Substitutions in a minibinder against a bacterial VapC family toxin

The target was a bacterial type II toxin-antitoxin system VapC family toxin.

Target sequence: MEAILDTCTLIWLCCEPKNLSLKATETIDSVENSLSVSHVSIWEMALKQRSGKMVFPKPLRRWIFEQRAIWRFEWIPISLDHILRTTELPDHHNDPFDRLLIAQALKENIPIITPDVYIRQYPVETIW

Starting minibinder sequence: MLPAFIDAMLNRIGVIYERVKDPEDRERLRSIGERLRELRAQRRIDLREARDVFREFRELAGKYGARQFAAVIERAIRELEEQ

Predicted structure:
């Protein structure tokens, strides 16, 4: 199956895998599963690096492409439809990055590996 | 890319260690961790030692259910063989 990593899960996979739940770890470790990362998460990381809220050991561009080469995750780009779908979501979550990720997951019918309990209020499958 | 692969292995080895109860395999993992840290500190990484450590870690990762990470290690080995 295909599964989307949210931003936190991606960072933990790459840097602090001890923070992943057992179920997230088992899902990621199965060769039968493919991992996807949204461009939304990369945008969020770029903004947080710029504001000083997130630090990486090297320029984000190099770090991201190295992690993709290591983990072979697939990209989910942002489409106009994904953006418009965020306007149709109920008001359970206010974070625009998470709203866009939810819209993508619903459109693509793909579960999200995430610890975020607010995402579970949407009709999207979550793994944790 | 070689240093990035070693960093991924160092980040992950503790998670695999928690799955292992066999004392011999636990000592193998402790030794692998120490050898990875030594390789990471080298200015010019000893490629033969890297290959030997990676092959042993791949075996243990596969044995203890980290099959996707065993594939990561396999990619690291192929990178070494292309140098």
């Amino acid at each position: 199956m295909e599964a989307i990593l949210d931003t936190c899960t991606l960072i933990w996979l790459c840097c602090e895998p001890k923070n992943l739940s057992l179920k997230a770890t088992e899902t990621i470790d199965s060769v039968e599963n493919s991992l996807s990362v949204s461009h939304v998460s990369i945008w969020e990381m770029a903004l947080k690096q710029r504001s000083g809220k997130m630090v990486f050991p090297k320029p984000l561009r190099r770090w991201i492409f190295e992690q993709r080469a290591i983990w072979r995750f697939e990209w989910i780009p942002i489409s106009l439809d994904h953006i418009l779908r965020t306007t149709e979501l109920p008001d359970h979550h206010n974070d625009p990055f998470d709203r866009l990720l939810i819209a993508q997951a619903l459109k693509e019918n793909i579960p999200i590996i995430t610890p975020d309990v607010y995402i579970r209020q949407y009709p999207v499958e979550t793994i944790w | 890319m070689l240093p990035a692969f070693i960093d991924a292995m160092l980040n992950r080895i503790g998670v695999i260690y928690e799955r292992v109860k066999d004392p011999e395999d636990r000592e193998r993992l402790r030794s692998i961790g120490e050898r990875l840290r030594e390789l990471r500190a080298q200015r010019r990484i000893d490629l033969r030692e890297a290959r030997d450590v990676f092959r042993e870690f791949r075996e243990l990762a596969g044995k203890y259910g980290a099959r996707q990470f065993a594939a990561v290690i396999e990619r690291a080995i192929r990178e070494l063989e292309e140098q």

All structures were computed, and every effect on binding is a prediction drawn from them, not a measurement.

In design 1, the binder substitutions Met1Phe, Arg67His and Arg75Leu severely compromised predicted affinity, so the starting sequence remained the reference. Leu75 still lay against target Arg72 but lacked the arginine's hydrogen bond to the backbone of target Ile70. Phe1 lost the methionine's contact with Ile70, and binder Ala4 came away from target Glu66. His67, like the arginine before it, only grazed the target. The loss could not be assigned to any one substitution.

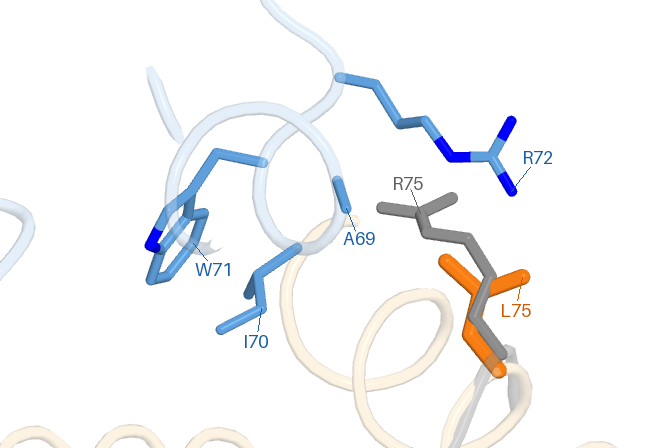
Arg75Leu beside target Ile70 and Arg72, with the old side chain in gray, the new one in orange and target residues in blue. Each close-up shows one of several predicted models, with close polar atoms joined by dashes; the text counts only contacts that most of the models share.

Introduced into the reference, Phe5Val and Phe69Leu (design 2) produced a predicted loss in binding and were dropped. Val5, in the binder's first helix, still met target Ile70, but Leu69, in the fourth, scarcely reached target Trp71, against which the phenylalanine had rested. Shrinking both aromatic side chains at once may have left this hydrophobic patch less well covered.

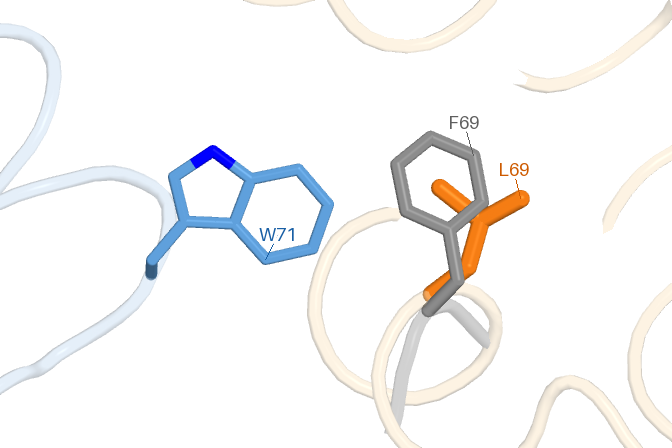
Phe69Leu beside target Trp71.

With Ala4Val, Arg12Gly and Arg67Glu (design 3), predicted binding worsened sharply, and the reference was kept. The binder could not be placed reliably, so its new contacts were unknown. Glycine removed the side chain that had lain against target Pro17 and formed a salt bridge with target Asp29, and it tends to destabilize the middle of a helix. Glu67 would also have brought negative charge near Asp29. Any of these effects could have contributed.

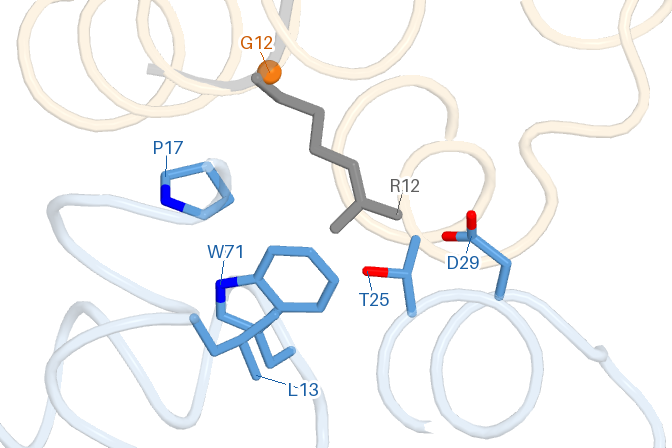
Arg12Gly, laid onto the earlier design's pose, near target Pro17, Asp29 and Trp71.

Ala8Ser (design 4) was likely a setback for binding and was not retained. Both residues sat against target Ile70, so the contacts alone did not explain the result. A hydroxyl group is plausibly a poorer neighbor for isoleucine than a methyl group, and serine is also less suited to a helix.

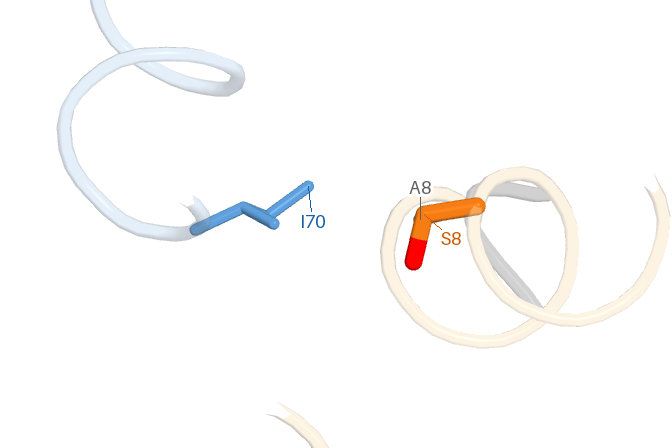
Ala8Ser beside target Ile70.

The Phe5Trp and Arg75Asn substitutions (design 5) compromised predicted affinity and were discarded. Trp5 met target Ile70 as the phenylalanine had, finding no additional partner. The short, polar Asn75 lost the hydrogen bond to the Ile70 backbone and made only glancing contact with target Arg72. Either the extra bulk at position 5 or the reduced packing at position 75 may have been responsible.

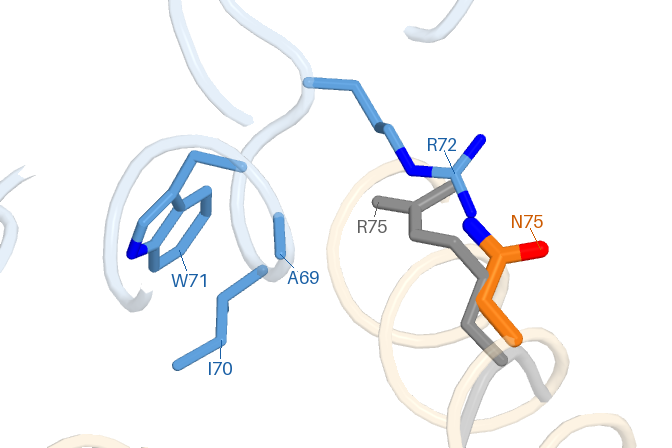
Arg75Asn near target Ile70 and Arg72.

Placed in the reference, Arg67Gly (design 6) produced a predicted gain in binding and was carried forward. The arginine, at the start of the fourth helix, had only brushed target Asp29 and Val31. Gly67 formed a backbone-to-backbone hydrogen bond with Asp29, and the neighboring binder Gln68 gained packing against target Ile28, Ser30 and Val31. Removing the side chain apparently let the end of the helix settle closer to the target.

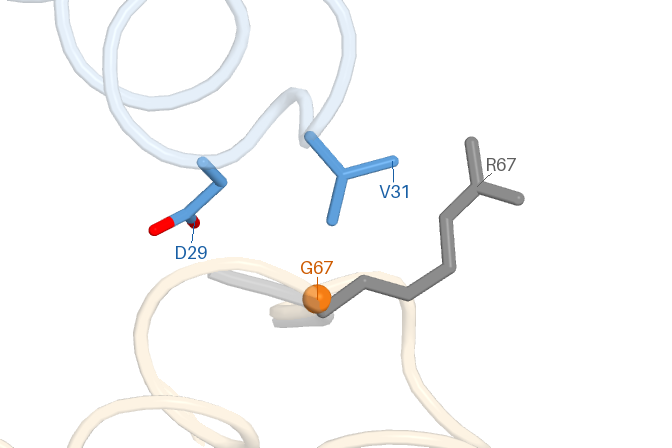
Arg67Gly beside target Asp29 and Val31.

With Gln68Arg (design 7), predicted binding improved, and this design became the reference. Arginine preserved the glutamine's hydrogen bonds to the backbone of target Asp29, Ser30 and Asn33 and added one to that of Ile28. It traded packing against Ser30 and Val31 for contact with target Leu35 and Trp71. The site appeared to suit a long side chain whose stem could lie along hydrophobic residues while its tip donated hydrogen bonds to backbone carbonyls.

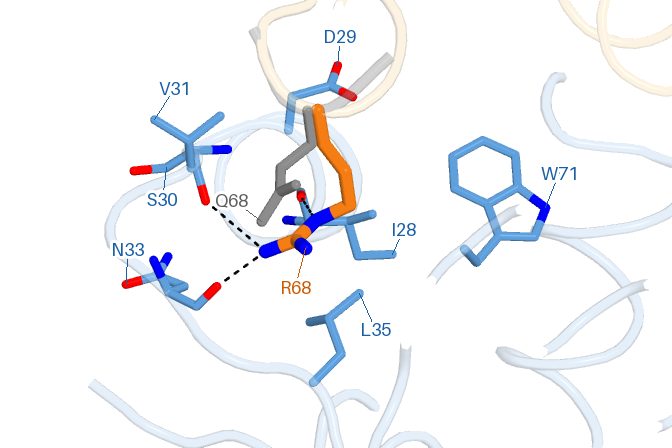
Gln68Arg among target Ile28, Asp29, Ser30, Asn33, Leu35 and Trp71.

The combination of Val15His, Arg19Gln and Arg75Leu (design 8) was likely a step back for binding and was set aside. His15 touched target Lys18 and Thr25 but gave up the valine's nonpolar contact with Pro17. Position 19 was marginal in this pose with either residue, although glutamine removed a positive charge. Leu75 again kept contact with target Arg72 without bonding to the Ile70 backbone. These effects could not be separated.

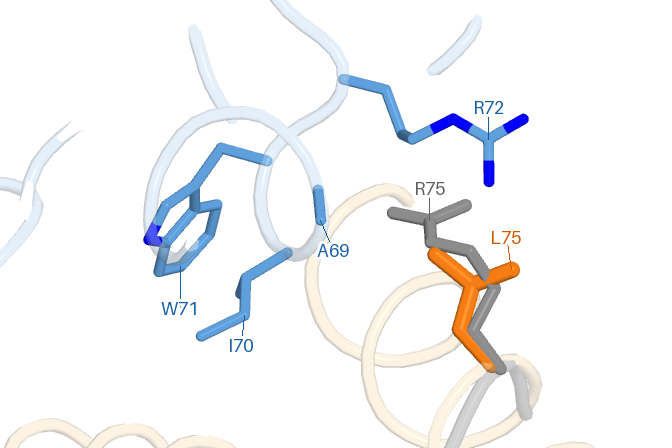
Arg75Leu near target Ile70 and Arg72.

The binder substitution Arg58Lys (design 9) spared predicted affinity, and the reference stayed as it was. Neither residue at this third-helix position made sustained contact with the target, and the charge was conserved.

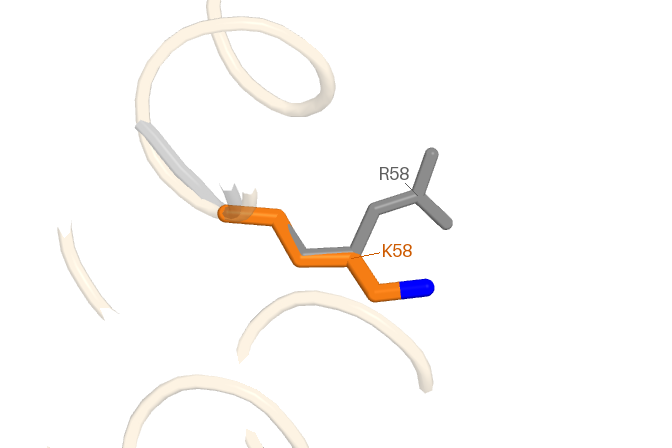
Arg58Lys, with no target residue close enough to be drawn.

Introduced into the reference, Ala4Arg (design 10) produced a predicted loss in binding and was dropped. The alanine had only skimmed target Glu66 and Ile70. Arginine packed against Glu66 but brought its charge close to target Lys58 and Arg62, while binder Asn11 lost contact with target Cys15. Repulsion from the basic residues probably outweighed any benefit from the nearby acid.

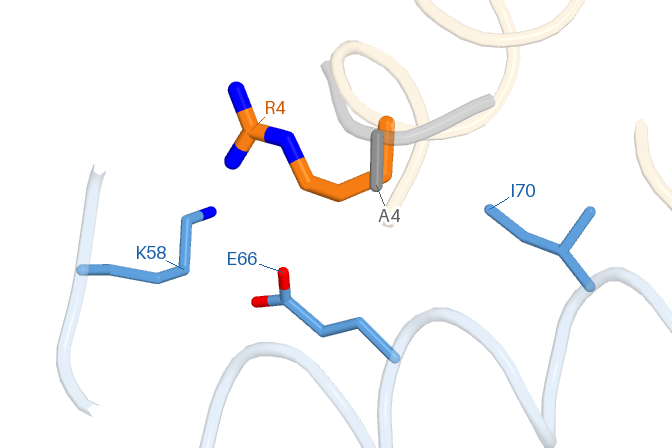
Ala4Arg near target Lys58, Glu66 and Ile70.

With Ala71Glu (design 11), predicted binding held, and the reference was unchanged. The glutamate reached target Val31, with which the alanine had made no lasting contact. A carboxylate has little to gain from a valine, which may explain why the added contact brought no benefit.

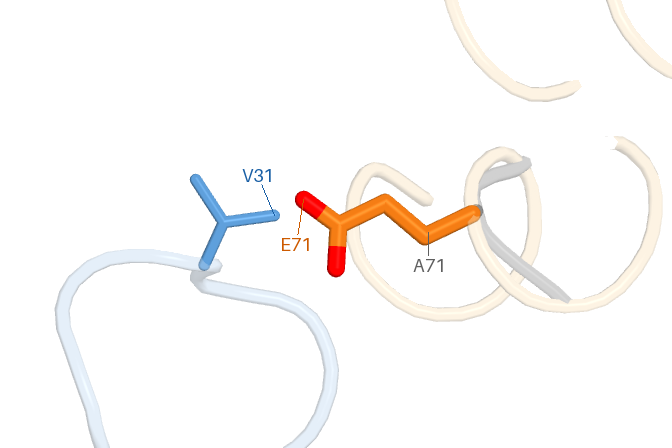
Ala71Glu beside target Val31.

Together, Arg12Tyr, Arg58Lys and Leu80Val (design 12) were likely an improvement in binding, and all were carried forward. Tyr12 kept the contact with target Pro17, replaced the salt bridge to Asp29 with a hydrogen bond and added packing against target Trp71. Binder Val15 shifted from target Lys18 to Thr25. Positions 58 and 80 lay away from the interface, and Arg58Lys had been neutral alone. The tyrosine, combining a ring with a hydrogen-bond donor, was thus a plausible source of the gain, but it was not separated from Leu80Val.

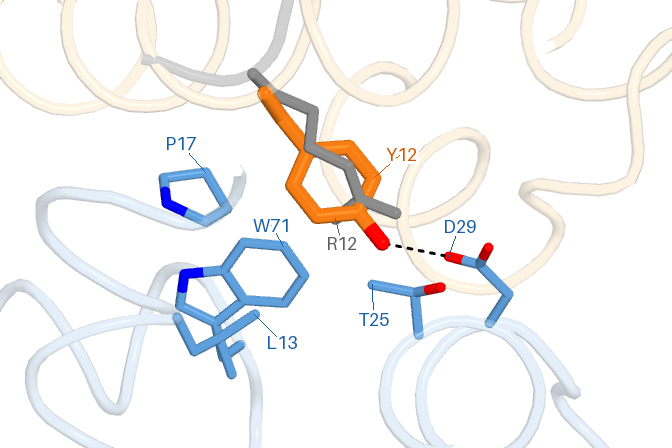
Arg12Tyr among target Pro17, Asp29 and Trp71.

Applied to this reference, Ala71Glu (design 13) compromised predicted affinity and was not retained. The glutamate now only grazed target Val31. Small gains appeared elsewhere, including contact between binder Phe69 and target Leu13, but binder Tyr12 lost both its packing against Pro17 and its hydrogen bond to Asp29. A substitution that had been neutral earlier thus seemed to disturb the fit of the new tyrosine.

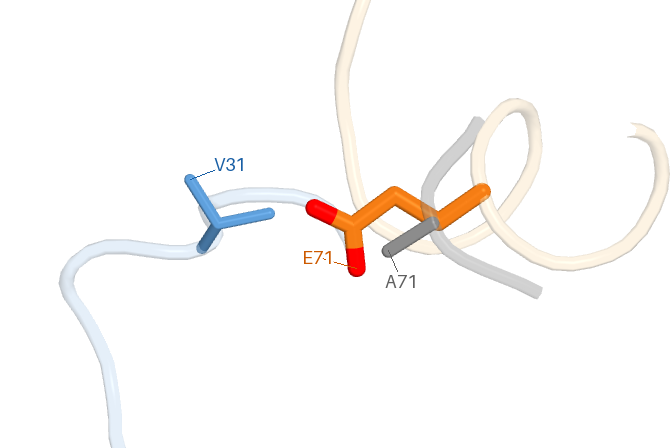
Ala71Glu near target Val31.

Added to the reference, Phe69Leu and Arg75Tyr (design 14) produced a predicted gain in binding, and both were carried forward. Tyr75 lost the hydrogen bond to the target Ile70 backbone but lay against target Arg72 without the former pairing of positive charges. Leu69 scarcely touched target Trp71, while binder Tyr12 gained contact with target Leu13 and binder Arg68 with target Val31. Relief of repulsion and repacking around the smaller leucine may both have helped. Phe69Leu had also been part of the loss in design 2, so its own effect remained unresolved.

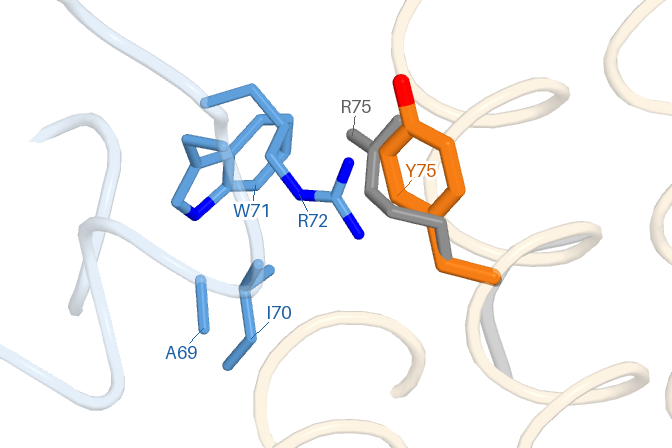
Arg75Tyr near target Ile70 and Arg72.

With Ala66Met and Ala71Glu (design 15), predicted binding worsened, and neither was kept. Met66, in the loop before the fourth helix, packed against target Asp29, and Glu71 against target Val31, where the alanines had made only slight contact. Binder Arg68, however, lost its packing against target Ile28 and Val31. The larger side chains on either side may have nudged it out of place.

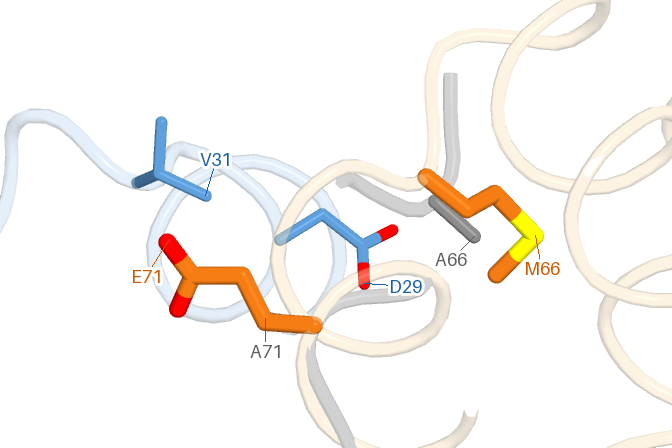
Ala66Met and Ala71Glu beside target Asp29 and Val31.

The combination of Met1Phe, Asn11Val and Tyr12Trp (design 16) was likely a major setback for binding and was discarded. Val11 stayed against target Cys15 and Pro17 but could not reproduce the asparagine's hydrogen bond to the Cys14 backbone. Trp12 reached target Leu20 and bonded to the Leu13 backbone, but lost the hydrogen bond to Asp29. Phe1 exchanged target Glu66 for Ala69, and binder Val72 came away from target Ile70. Lost polar anchors and a shifted fit were both possible causes.

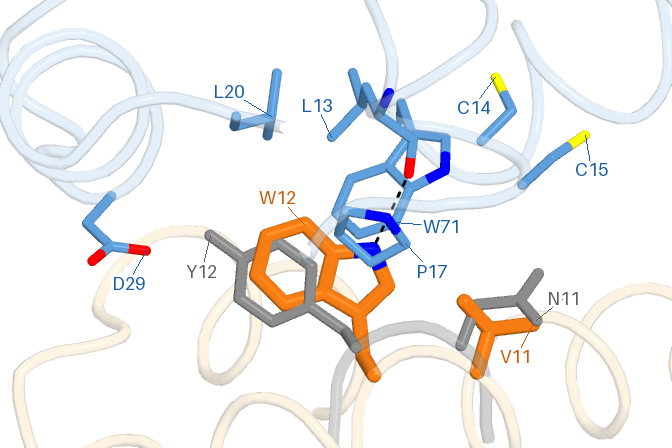
Tyr12Trp and Asn11Val among target Leu13, Cys14, Pro17, Leu20 and Asp29.

The Ala71Ile and Tyr75Trp substitutions (design 17) left predicted affinity about the same, and the reference was retained. Trp75 lay against target Arg72 as the tyrosine had. Ile71 gained packing against target Val31 while binder Arg68 lost it, suggesting that one contact had merely replaced another.

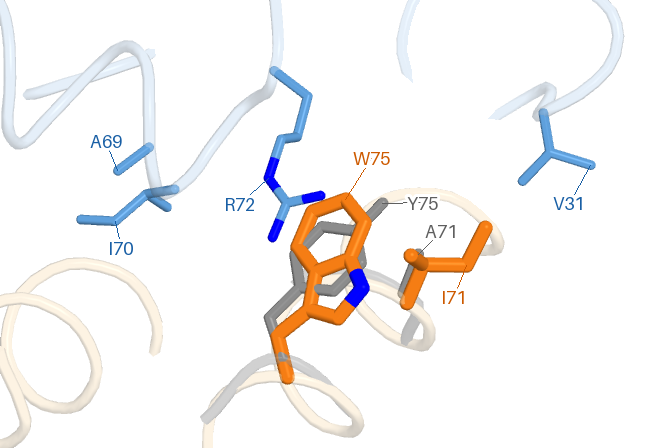
Tyr75Trp and Ala71Ile near target Arg72 and Val31.

Introduced into the reference, Tyr75Ile (design 18) produced no net change in predicted binding and was not adopted. Isoleucine maintained the contact with target Arg72, which suggested that an aromatic ring was not required there.

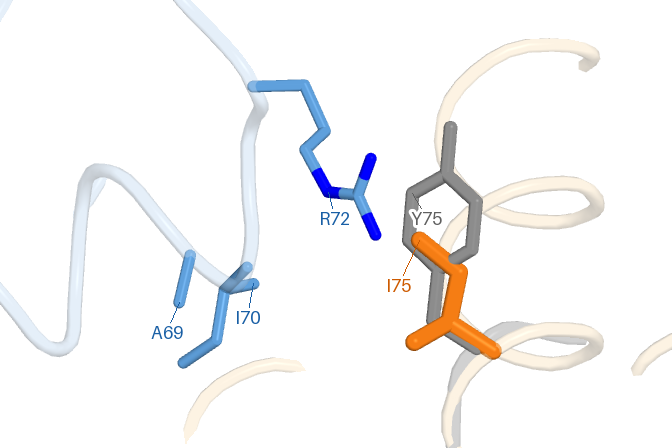
Tyr75Ile near target Ile70 and Arg72.

Design 14 was the best overall, with a confidently modeled interface and far better predicted binding than the starting sequence. It carried Arg12Tyr, Arg58Lys, Arg67Gly, Gln68Arg, Phe69Leu, Arg75Tyr and Leu80Val.

Final minibinder sequence: MLPAFIDAMLNYIGVIYERVKDPEDRERLRSIGERLRELRAQRRIDLREARDVFREFKELAGKYGAGRLAAVIEYAIREVEEQ

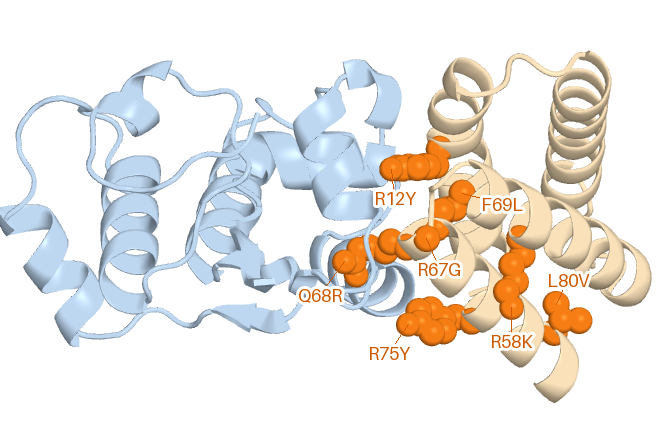
The final complex, with the target in pale blue, the binder in pale orange and the side chains that differ from the start as orange spheres.

Overall, the predictions favored a binder whose first and fourth helices covered target Pro17, Ile70 and Trp71 and hydrogen-bonded to the region around Asp29. The clearest preferences, each isolated by a single substitution, were for glycine at binder position 67, allowing a close backbone approach, arginine at 68, reaching the target backbone from Ile28 to Asn33, and alanine over serine at 8. With less certainty, they favored tyrosine at 12, joining hydrophobic packing to a hydrogen bond with Asp29, and asparagine at 11, bonding to the Cys14 backbone. Binder Met1, Phe5, Val15 and Val72 supplied nonpolar packing, and Arg19 formed a salt bridge with Asp29 in the final model. At position 75, against target Arg72, a sizeable uncharged side chain such as tyrosine, isoleucine or tryptophan appeared suitable, although leucine was seen only in designs that lost ground.

The predictions argued against positive charge at binder position 4, near target Lys58 and Arg62, a polar group at position 8, and glutamate at position 71 once Tyr12 was present. Extra bulk at positions 66 and 71 brought no benefit, and its new contacts came with losses at Arg68.